The binder, a nanobody, covered a mixed surface on a bacterial SRPBCC family protein: the largely hydrophobic face of a helix, the strands nearby, and several loops bearing glycines and acidic side chains. All structures and binding outcomes were computed with a model, and none was measured.

Target sequence: MAKLTVSRTLDAQTDALWKLVRDFGDVRWIPGAEHAKLEGSGPGMVRILGGPDGSVRECLESIDEANQSIVYTITEGLPFPVTGYRATMRVSDAGGKGHLDWSCTFEPAGVPEEEAAKGIETMYGIMLGWIEDCLKG

Starting nanobody: QVQLVESGGGLVQAGGTLKLSCAASGSIGTILRMAWYRQAPGKQRELVASIDIDGDTNYADSVKGRFTISKDNAENTLYLRMNSLKPEDTAVYYCKAVIFRYLLIREYWGQGTQVTVSS

Co-folded model of the target and the binder:
């Protein structure tokens, strides 16, 4: 089982970052989410991102209010060459600003572990930028 | 949705210069790569030049040294400066963008702009 973490202190208030991360149905930070569909609410809910030519289904597994973290999985449309993808987003305060630790566990599928990890790290870095852009203002 | 709008095509004499632009708009995620393609009558569409997110460029052999691809990240605009134009460069030029939008990678194409090089 492989594991990686990408971390960044964002130019955003910690409360705002946690509210955005905690609210799994709030997809405003995700470019192209105008066709998003939601099934359920709270732990066990699913968000469906994408359209007719491909979609990603993500399931919220848990919310930990005390540690300001969520756990989610991807049940359909995982673009990484891995299986067993399970991610944690943990919010904390760093010097008065929101800090996000975005980690996952996975099994490489058909590629070396380092290649799979680099792909996930690159996409996490891009998505952290989207979150920061959403919260600036 | 993402829209790509090309401009700057037209009629130009051989040896001349032309600058194409492609503006991307809409719910843009992160642009991973942009490229110019061209299609001459009776031929398949071919890559002319590309530029990736890191600024690395690639050119077809037929245009190396004559064409320059560039981008303006602040304006989400791709450019192609075409120098020393030849009649063989006559084609419809298409802008393509490869865009990352939360675990989904999509290709978008513009409608094309005509470039005609007279001898």
């Amino acid at each position: 089982m492989a594991k990686l973490t990408v971390s960044r202190t964002l130019d955003a208030q910690t409360d705002a970052l946690w509210k955005l991360v905690r609210d799994f149905g709030d997809v405003r930070w995700i470019p192209g989410a105008e066709h998003a569909k939601l099934e359920g609410s709270g732990p066990g809910m699913v968000r469906i991102l994408g359209g007719p030519d491909g979609s990603v289904r993500e399931c919220l597994e848990s919310i930990d209010e005390a540690n300001q973290s969520i756990v989610y999985t991807i049940t359909e449309g995982l673009p990484f060459p891995v299986t067993g993808y399970r991610a944690t987003m943990r919010v904390s305060d760093a010097g008065g600003k929101g800090h996000l630790d975005w980690s996952c566990t996975f099994e490489p599928a058909g590629v070396p572990e380092e290649e799979a990890a680099k792909g996930i790290e690159t996409m996490y870095g891009i998505m952290l930028g989207w979150i920061e852009d959403c919260l600036k203002g | 949705q993402v829209q790509l709008v090309e401009s700057g095509g037209g009629l130009v004499q051989a040896g001349g210069t032309l600058k194409l632009s492609c503006a991307a708009s809409g719910s843009i995620g992160t642009i991973l790569r942009m490229a110019w393609y061209r299609q001459a009558p009776g031929k398949q569409r071919e890559l002319v030049a590309s530029i990736d997110i890191d600024g690395d460029t690639n050119y077809a052999d037929s245009v190396k040294g004559r064409f320059t691809i560039s981008k303006d990240n602040a304006e989400n605009t791709l450019y192609l400066r075409m120098n020393s134009l030849k009649p063989e460069d006559t084609a419809v030029y298409y802008c393509k963008a490869v865009i990352f939008r939360y675990l989904l990678i999509r290709e978008y194409w513009g409608q094309g702009t005509q470039v005609t090089v007279s001898s």

Residues were numbered sequentially along each chain, without an antibody numbering scheme. Substitutions always refer to the binder, and each variant was built on, and compared with, the best design so far.

## Variant 1: S27T+F100V+R106P

In CDR1, S27 grazed target G32 and E34. In CDR3, F100 rested on the target helix at M123, I126, M127 and W130, while R106 formed a salt bridge with target D53 and a hydrogen bond to the G54 backbone. Predicted binding was essentially unaffected, and the starting design was retained. V100 kept the helix contacts except M127, P106 made no stable contact, and binder L103 picked up target M123. The arginine's bonds appeared dispensable in this setting.

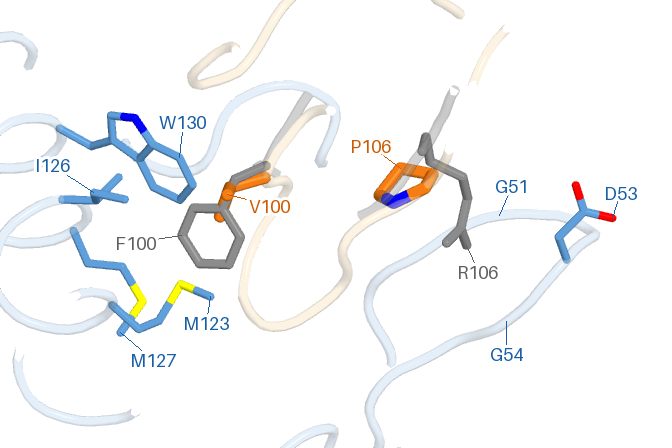
F100V and R106P near target D53, M123 and W130, with old side chains gray, new ones orange and target residues blue. Dashes in these pictures mark polar contacts in a single prediction; some don't hold up in repeat predictions, and the text doesn't count them.

## Variant 2: G29A+F100Y

G29 in CDR1 lay at the margin of target P31 and W130, and F100 lay against the helix. This form was predicted to grip the target less tightly and was set aside. It could not be placed reliably. Either a hydroxyl on the hydrophobic helix face or the loss of glycine's flexibility could have been responsible.

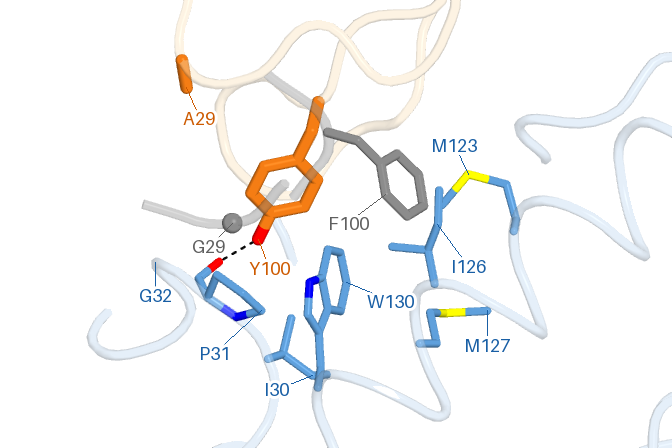
F100Y and G29A beside target P31, I126 and W130.

## Variant 3: F100I+L104T

Both substitutions introduced β-branched side chains into CDR3, where F100 covered the helix and L104 lay along target G54, S55 and V56. The pair was computed to destabilize binding and was dropped. No dependable pose emerged. Hydrophobic coverage may have shrunk, although the tolerance of valine at 100 argued against a simple need for a ring.

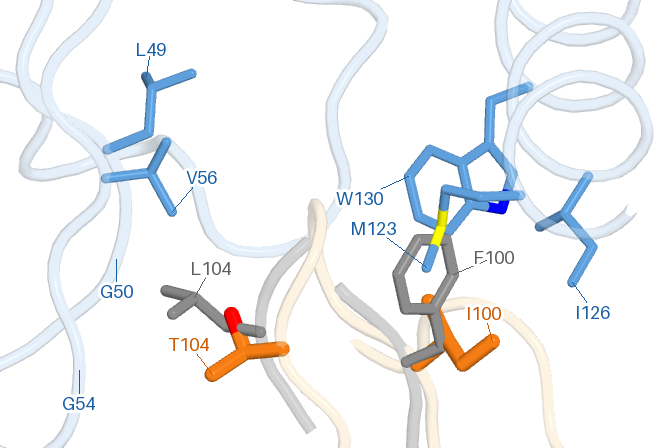
F100I and L104T with target G54, V56, M123 and I126.

## Variant 4: F100Y+Y102D

Beside the helix-bound F100, Y102 contacted target I30, L49, M127 and W130 and hydrogen-bonded to E58. The modelled interaction lost strength against the best design so far, and its geometry was uncertain. Aspartate would have brought a negative charge among hydrophobic residues and near a glutamate, though F100Y may also have contributed.

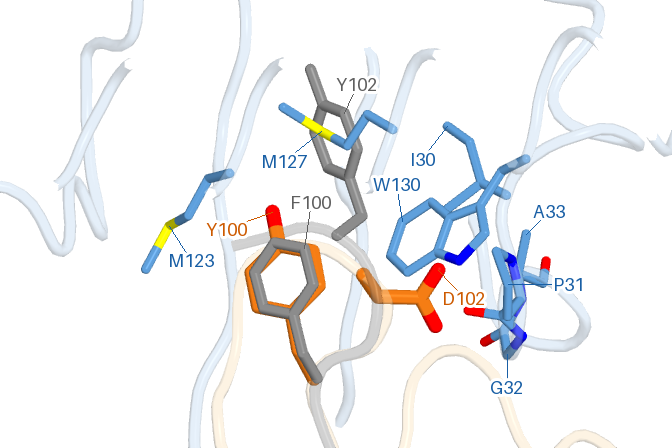
Y102D and F100Y laid onto the earlier design's pose, near target I30, M127 and W130.

## Variant 5: T30I+R101Q

Binder T30 touched target I126 and hydrogen-bonded to W130, whereas R101 only brushed P31, G32 and W130. Predicted affinity was lower, so the starting design again stood. No trustworthy pose was obtained. Isoleucine lacks the hydroxyl that could bond to the tryptophan, a plausible cost that could not be separated from R101Q.

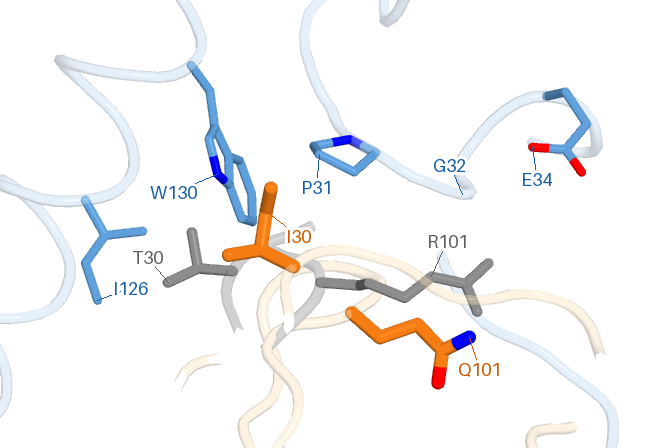
T30I and R101Q near target P31, G32, I126 and W130.

## Variant 6: R101Y+L104F+R106D

R101 had only glancing contacts, L104 lay along target G54 to V56, and R106 paired with target D53. Predicted binding improved, and this variant became the best design so far. Y101 settled against target G32 and hydrogen-bonded to its backbone, while F104 met V56 and P79. D106 had no lasting partner, so the aromatic contacts may have outweighed the lost salt bridge.

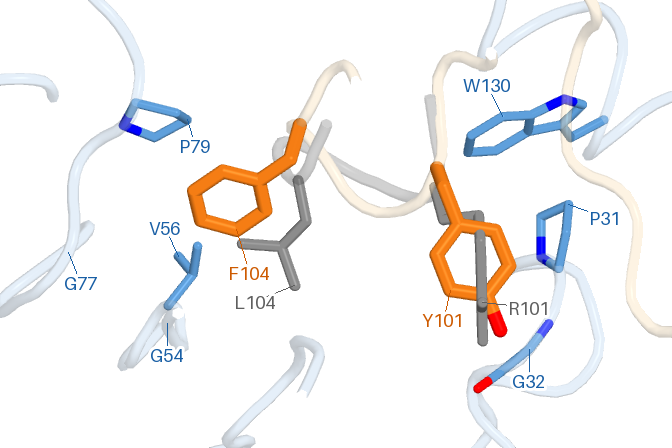
L104F and R101Y with target G32, V56 and P79.

## Variant 7: Y102A+F104T

Y102 now leaned on target I30 and L49, and F104 on V56 and P79. The form lacking both rings was predicted to hold the target more tightly and was carried forward.

The pose shifted. A102 nestled against target G32 and G50 and made backbone-to-backbone hydrogen bonds with P31 and G50, and T104 also touched G50. Binder L103 moved from target V56 and P79 to I30, L49 and W130, while binder T30 lost its hydrogen bond. Smaller side chains probably let CDR3 approach the target's loops closely enough for the main chains to pair.

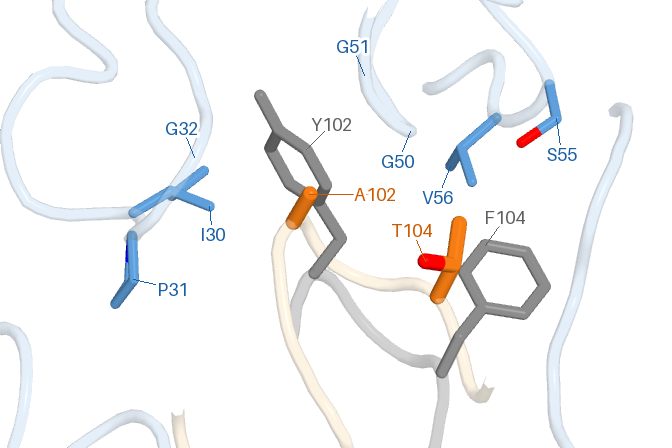
Y102A and F104T beside target P31, G32 and G50.

## Variant 8: F100I+Y101G

F100 still covered the helix, and Y101 rested on target P31 and G32. The substitutions proved strongly destabilizing in the prediction and were discarded. The complex had no reliable arrangement. Removing adjacent rings may have stripped away packing, with glycine also loosening the loop.

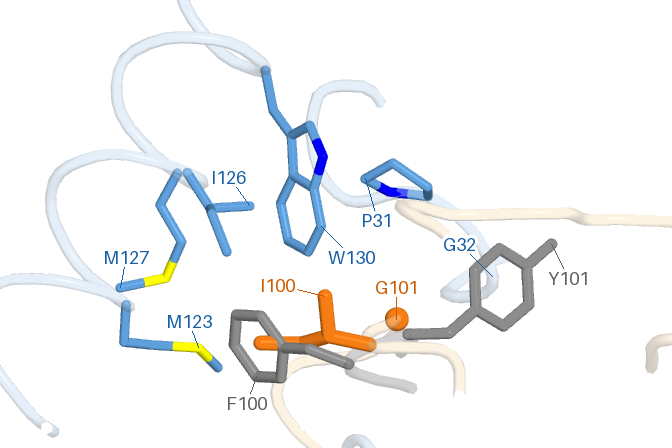
F100I and Y101G near target P31, G32, M123 and W130.

## Variant 9: S27T+Y101R

S27 had no persistent contact in this pose, and Y101 lay on target P31 and G32. The computed interaction gained strength, and both substitutions were kept. T27 reached target P31, whereas the restored R101 only skirted P31, G32, E34 and W130. Binder T30 regained its hydrogen bond to target W130, and L103 lost contact with that ring. Threonine's extra methyl group may have helped against the proline, though S27T had earlier been part of a neutral variant.

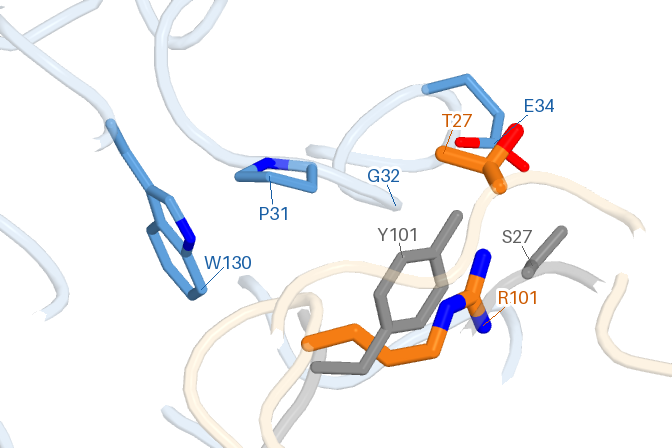
Y101R and S27T with target P31, G32, E34 and W130.

## Variant 10: R33V+I53R+D106R

Neither R33 in CDR1 nor D106 engaged the target consistently, while I53 in CDR2 touched target I126. Predicted affinity was higher, making this the best design so far. V33 stayed out of contact, and binder R53 kept the I126 contact. R106 formed a salt bridge with target D53 and hydrogen bonds to S55 and the G50 backbone. Placing a positive charge beside this acidic loop was the likeliest benefit, although it was not tested alone.

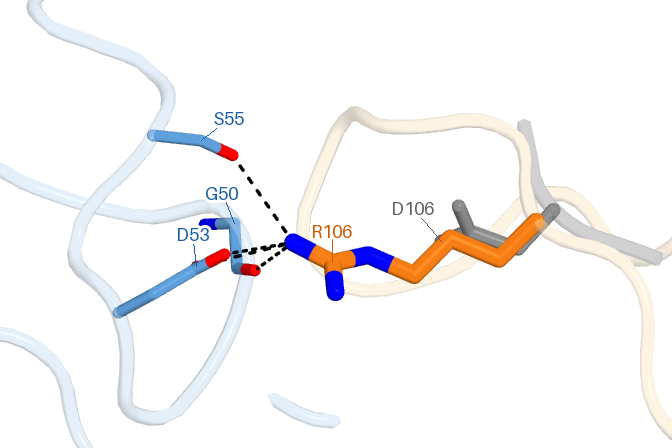
D106R beside target G50, D53 and S55.

## Variant 11: G29N+F100R+A102S

G29 bordered target P31 and W130, F100 covered the helix, and A102 paired with the backbone of the target's loops. Predicted binding suffered badly, and the variant was rejected. No credible pose was found. Arginine would have put a charge on the hydrophobic helix face, and the other substitutions added polar bulk where space may have been scarce.

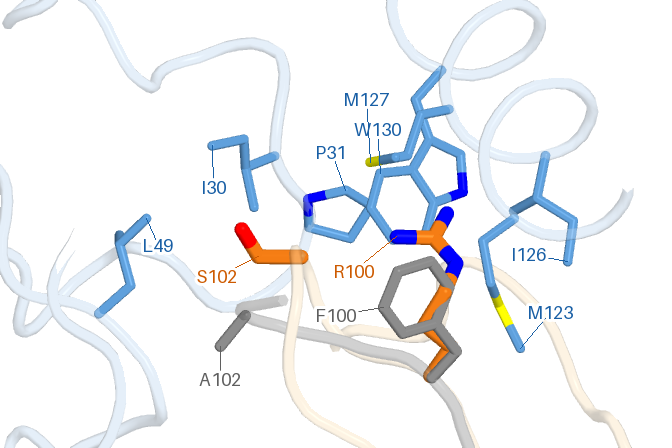
A102S and F100R laid onto the earlier design's pose, near target P31, M127 and W130.

## Variant 12: R53T+L103A+I105S

Binder R53 contacted target I126, L103 sat against target I30 and L49, and I105 just reached M123. This form was expected to grip far less tightly and was not retained. Its placement was unresolved. All three side chains became shorter, and trimming L103 probably left a hydrophobic patch unfilled.

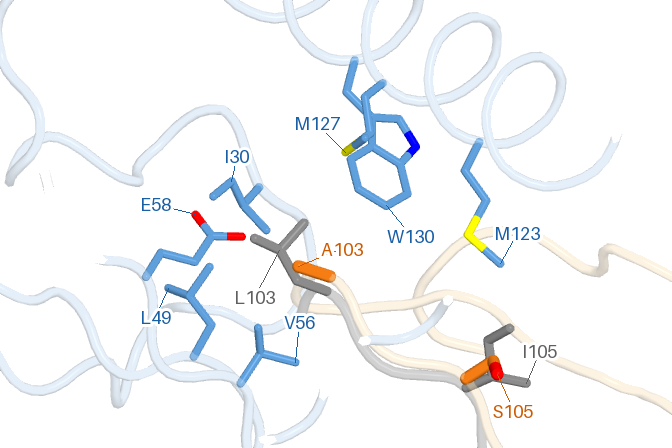
L103A and I105S with target I30, L49 and M123.

## Variant 13: F100D+R106Y

F100 supplied the main helix packing, and R106 bonded to target G50, D53 and S55. The change was computed to be severely destabilizing and was abandoned. The model gave no firm pose. Aspartate would be costly to bury against methionines and a tryptophan, and tyrosine could not form the salt bridge.

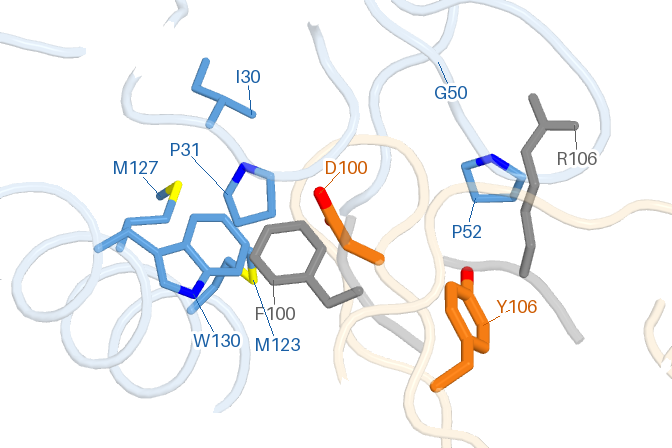
F100D and R106Y near target G50, M123, M127 and W130.

## Variant 14: T30R+L103R+R106D

Binder T30 bonded to target W130, L103 contacted target I30 and L49, and R106 paired with target D53. The predicted interaction lost much of its strength, leaving variant 10 in place. No pose could be trusted. Arginine likely suited the hydrophobic site at 103 poorly. Aspartate at 106 had been tolerated before, but here it meant giving up the arginine's bonds.

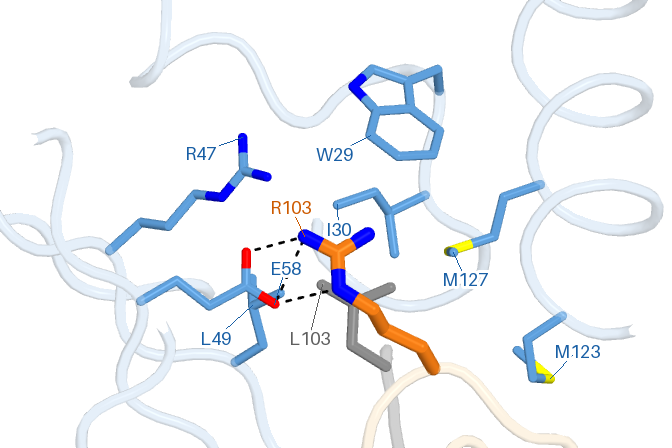
L103R among target I30, R47, L49 and E58.

## Variant 15: T30L+R106Q

Both original residues made polar contacts, binder T30 with target W130 and R106 with target G50, D53 and S55. Predicted affinity was much lower, and neither substitution was kept. L30 met target M123 and I126 without a hydrogen bond, and Q106 merely skimmed the loop from G50 to D53. Binder R53 and F100 both lost target I126. Fresh packing by binder R101 and T104 apparently did not compensate.

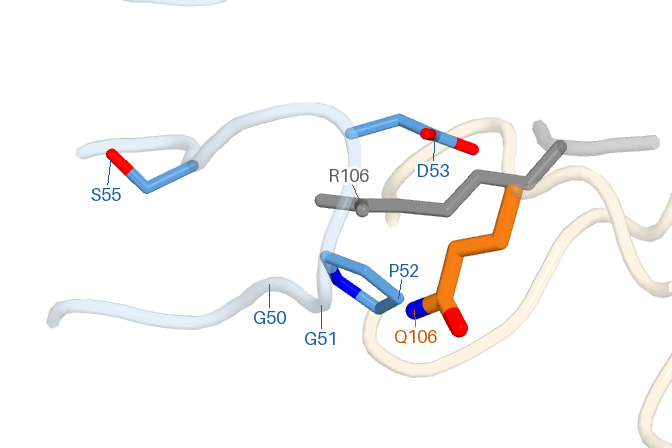
R106Q beside target G50, D53 and S55.

## Variant 16: T27Y+R53F+A102F

T27 touched target P31, binder R53 touched I126, and A102 lay close against G32 and G50. With aromatic rings at all three positions, modelled binding deteriorated sharply, and the variant was dropped. Its pose was indeterminate. Tyrosine had fitted at 102 before the pose shifted, but a ring there would probably obstruct the later backbone pairing.

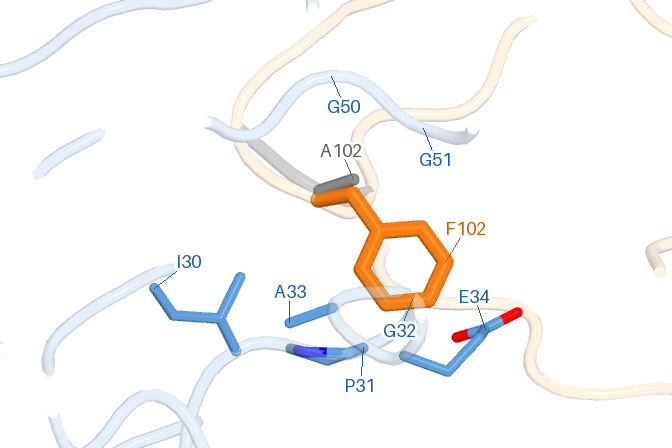
A102F laid onto the earlier design's pose, near target P31, G32 and G50.

## Variant 17: L32W+R101V

Binder L32 in CDR1 lightly touched target M123 and I126, and R101 by now formed a salt bridge with target E34. This form was predicted to hold the target far more weakly and was set aside. W32 spread over target T122, M123 and I126, but V101 could not pair with E34. Binder T27 lost target P31, T104 lost G50, and A102 lost its hydrogen bond to G50. Extra helix contact seemingly could not offset a looser hold on the loops.

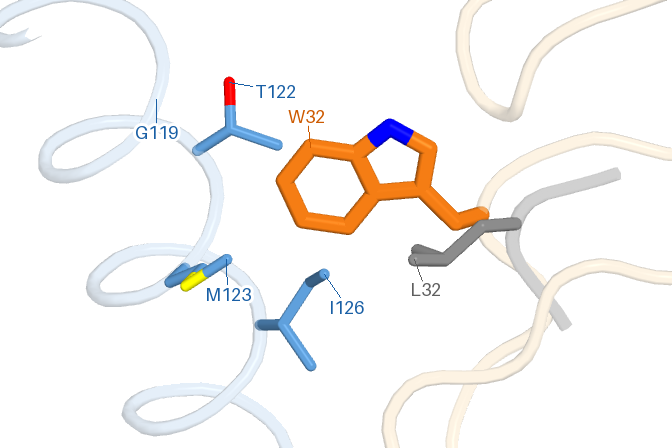
L32W against target T122, M123 and I126.

## Variant 18: L32F+L103F

Binder L32 lay at the edge of the helix, and L103 against target I30 and L49. The computed effect was strongly destabilizing, so neither substitution was adopted. F32 contacted target I126, and F103 reached W29, I30, L49, E58, M127 and W130. Binder R106, however, lost its bonds to target D53 and S55. The larger rings may have displaced CDR3, trading polar bonds for less useful packing.

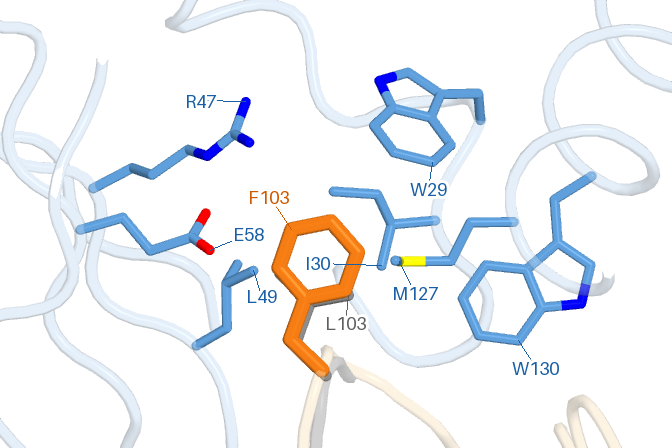
L103F among target W29, I30, L49, M127 and W130.

## What the predictions favored

Variant 10 was the best design overall, with a confidently modelled interface and far better predicted binding than the start. It carried S27T+R33V+I53R+Y102A+L104T, with R101 and R106 restored.

Final nanobody: QVQLVESGGGLVQAGGTLKLSCAASGTIGTILVMAWYRQAPGKQRELVASIDRDGDTNYADSVKGRFTISKDNAENTLYLRMNSLKPEDTAVYYCKAVIFRALTIREYWGQGTQVTVSS

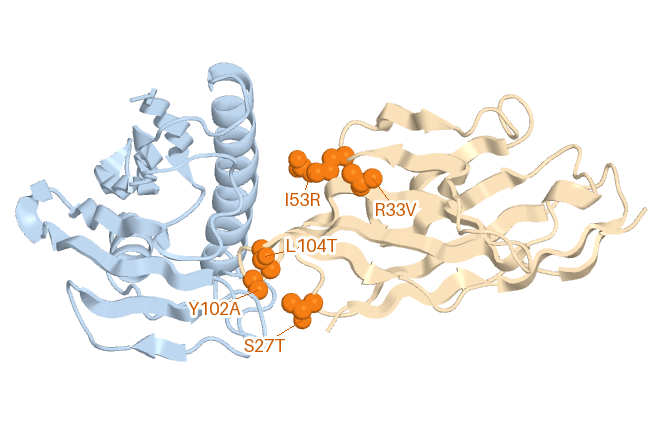
The final complex, with the target pale blue, the binder pale orange and side chains that differ from the start as orange spheres.

Because substitutions always came in groups, the preferences at single positions remained inferences. On the target helix, the predictions favored a hydrophobic residue at binder position 100, with phenylalanine retained and valine tolerated once, and a threonine at binder position 30 to bond with W130. Leucine at 103 suited target I30 and L49.

At the target's loops, they favored small residues at 102 and 104, which allowed close approach to G50 and backbone pairing through A102, with threonine at 27 against P31. Arginines at 101 and 106 complemented target E34 and D53, the latter appearing to matter chiefly after the pose had shifted.

The predictions disfavored variants with charge, tyrosine or isoleucine at 100, with leucine replaced at 103, or with threonine lost at 30. They also argued against rings at binder position 32 and, in the final pose, at 102. Added hydrophobic contact was best avoided wherever it came at the expense of the hydrogen bonds and salt bridges to the target's loops.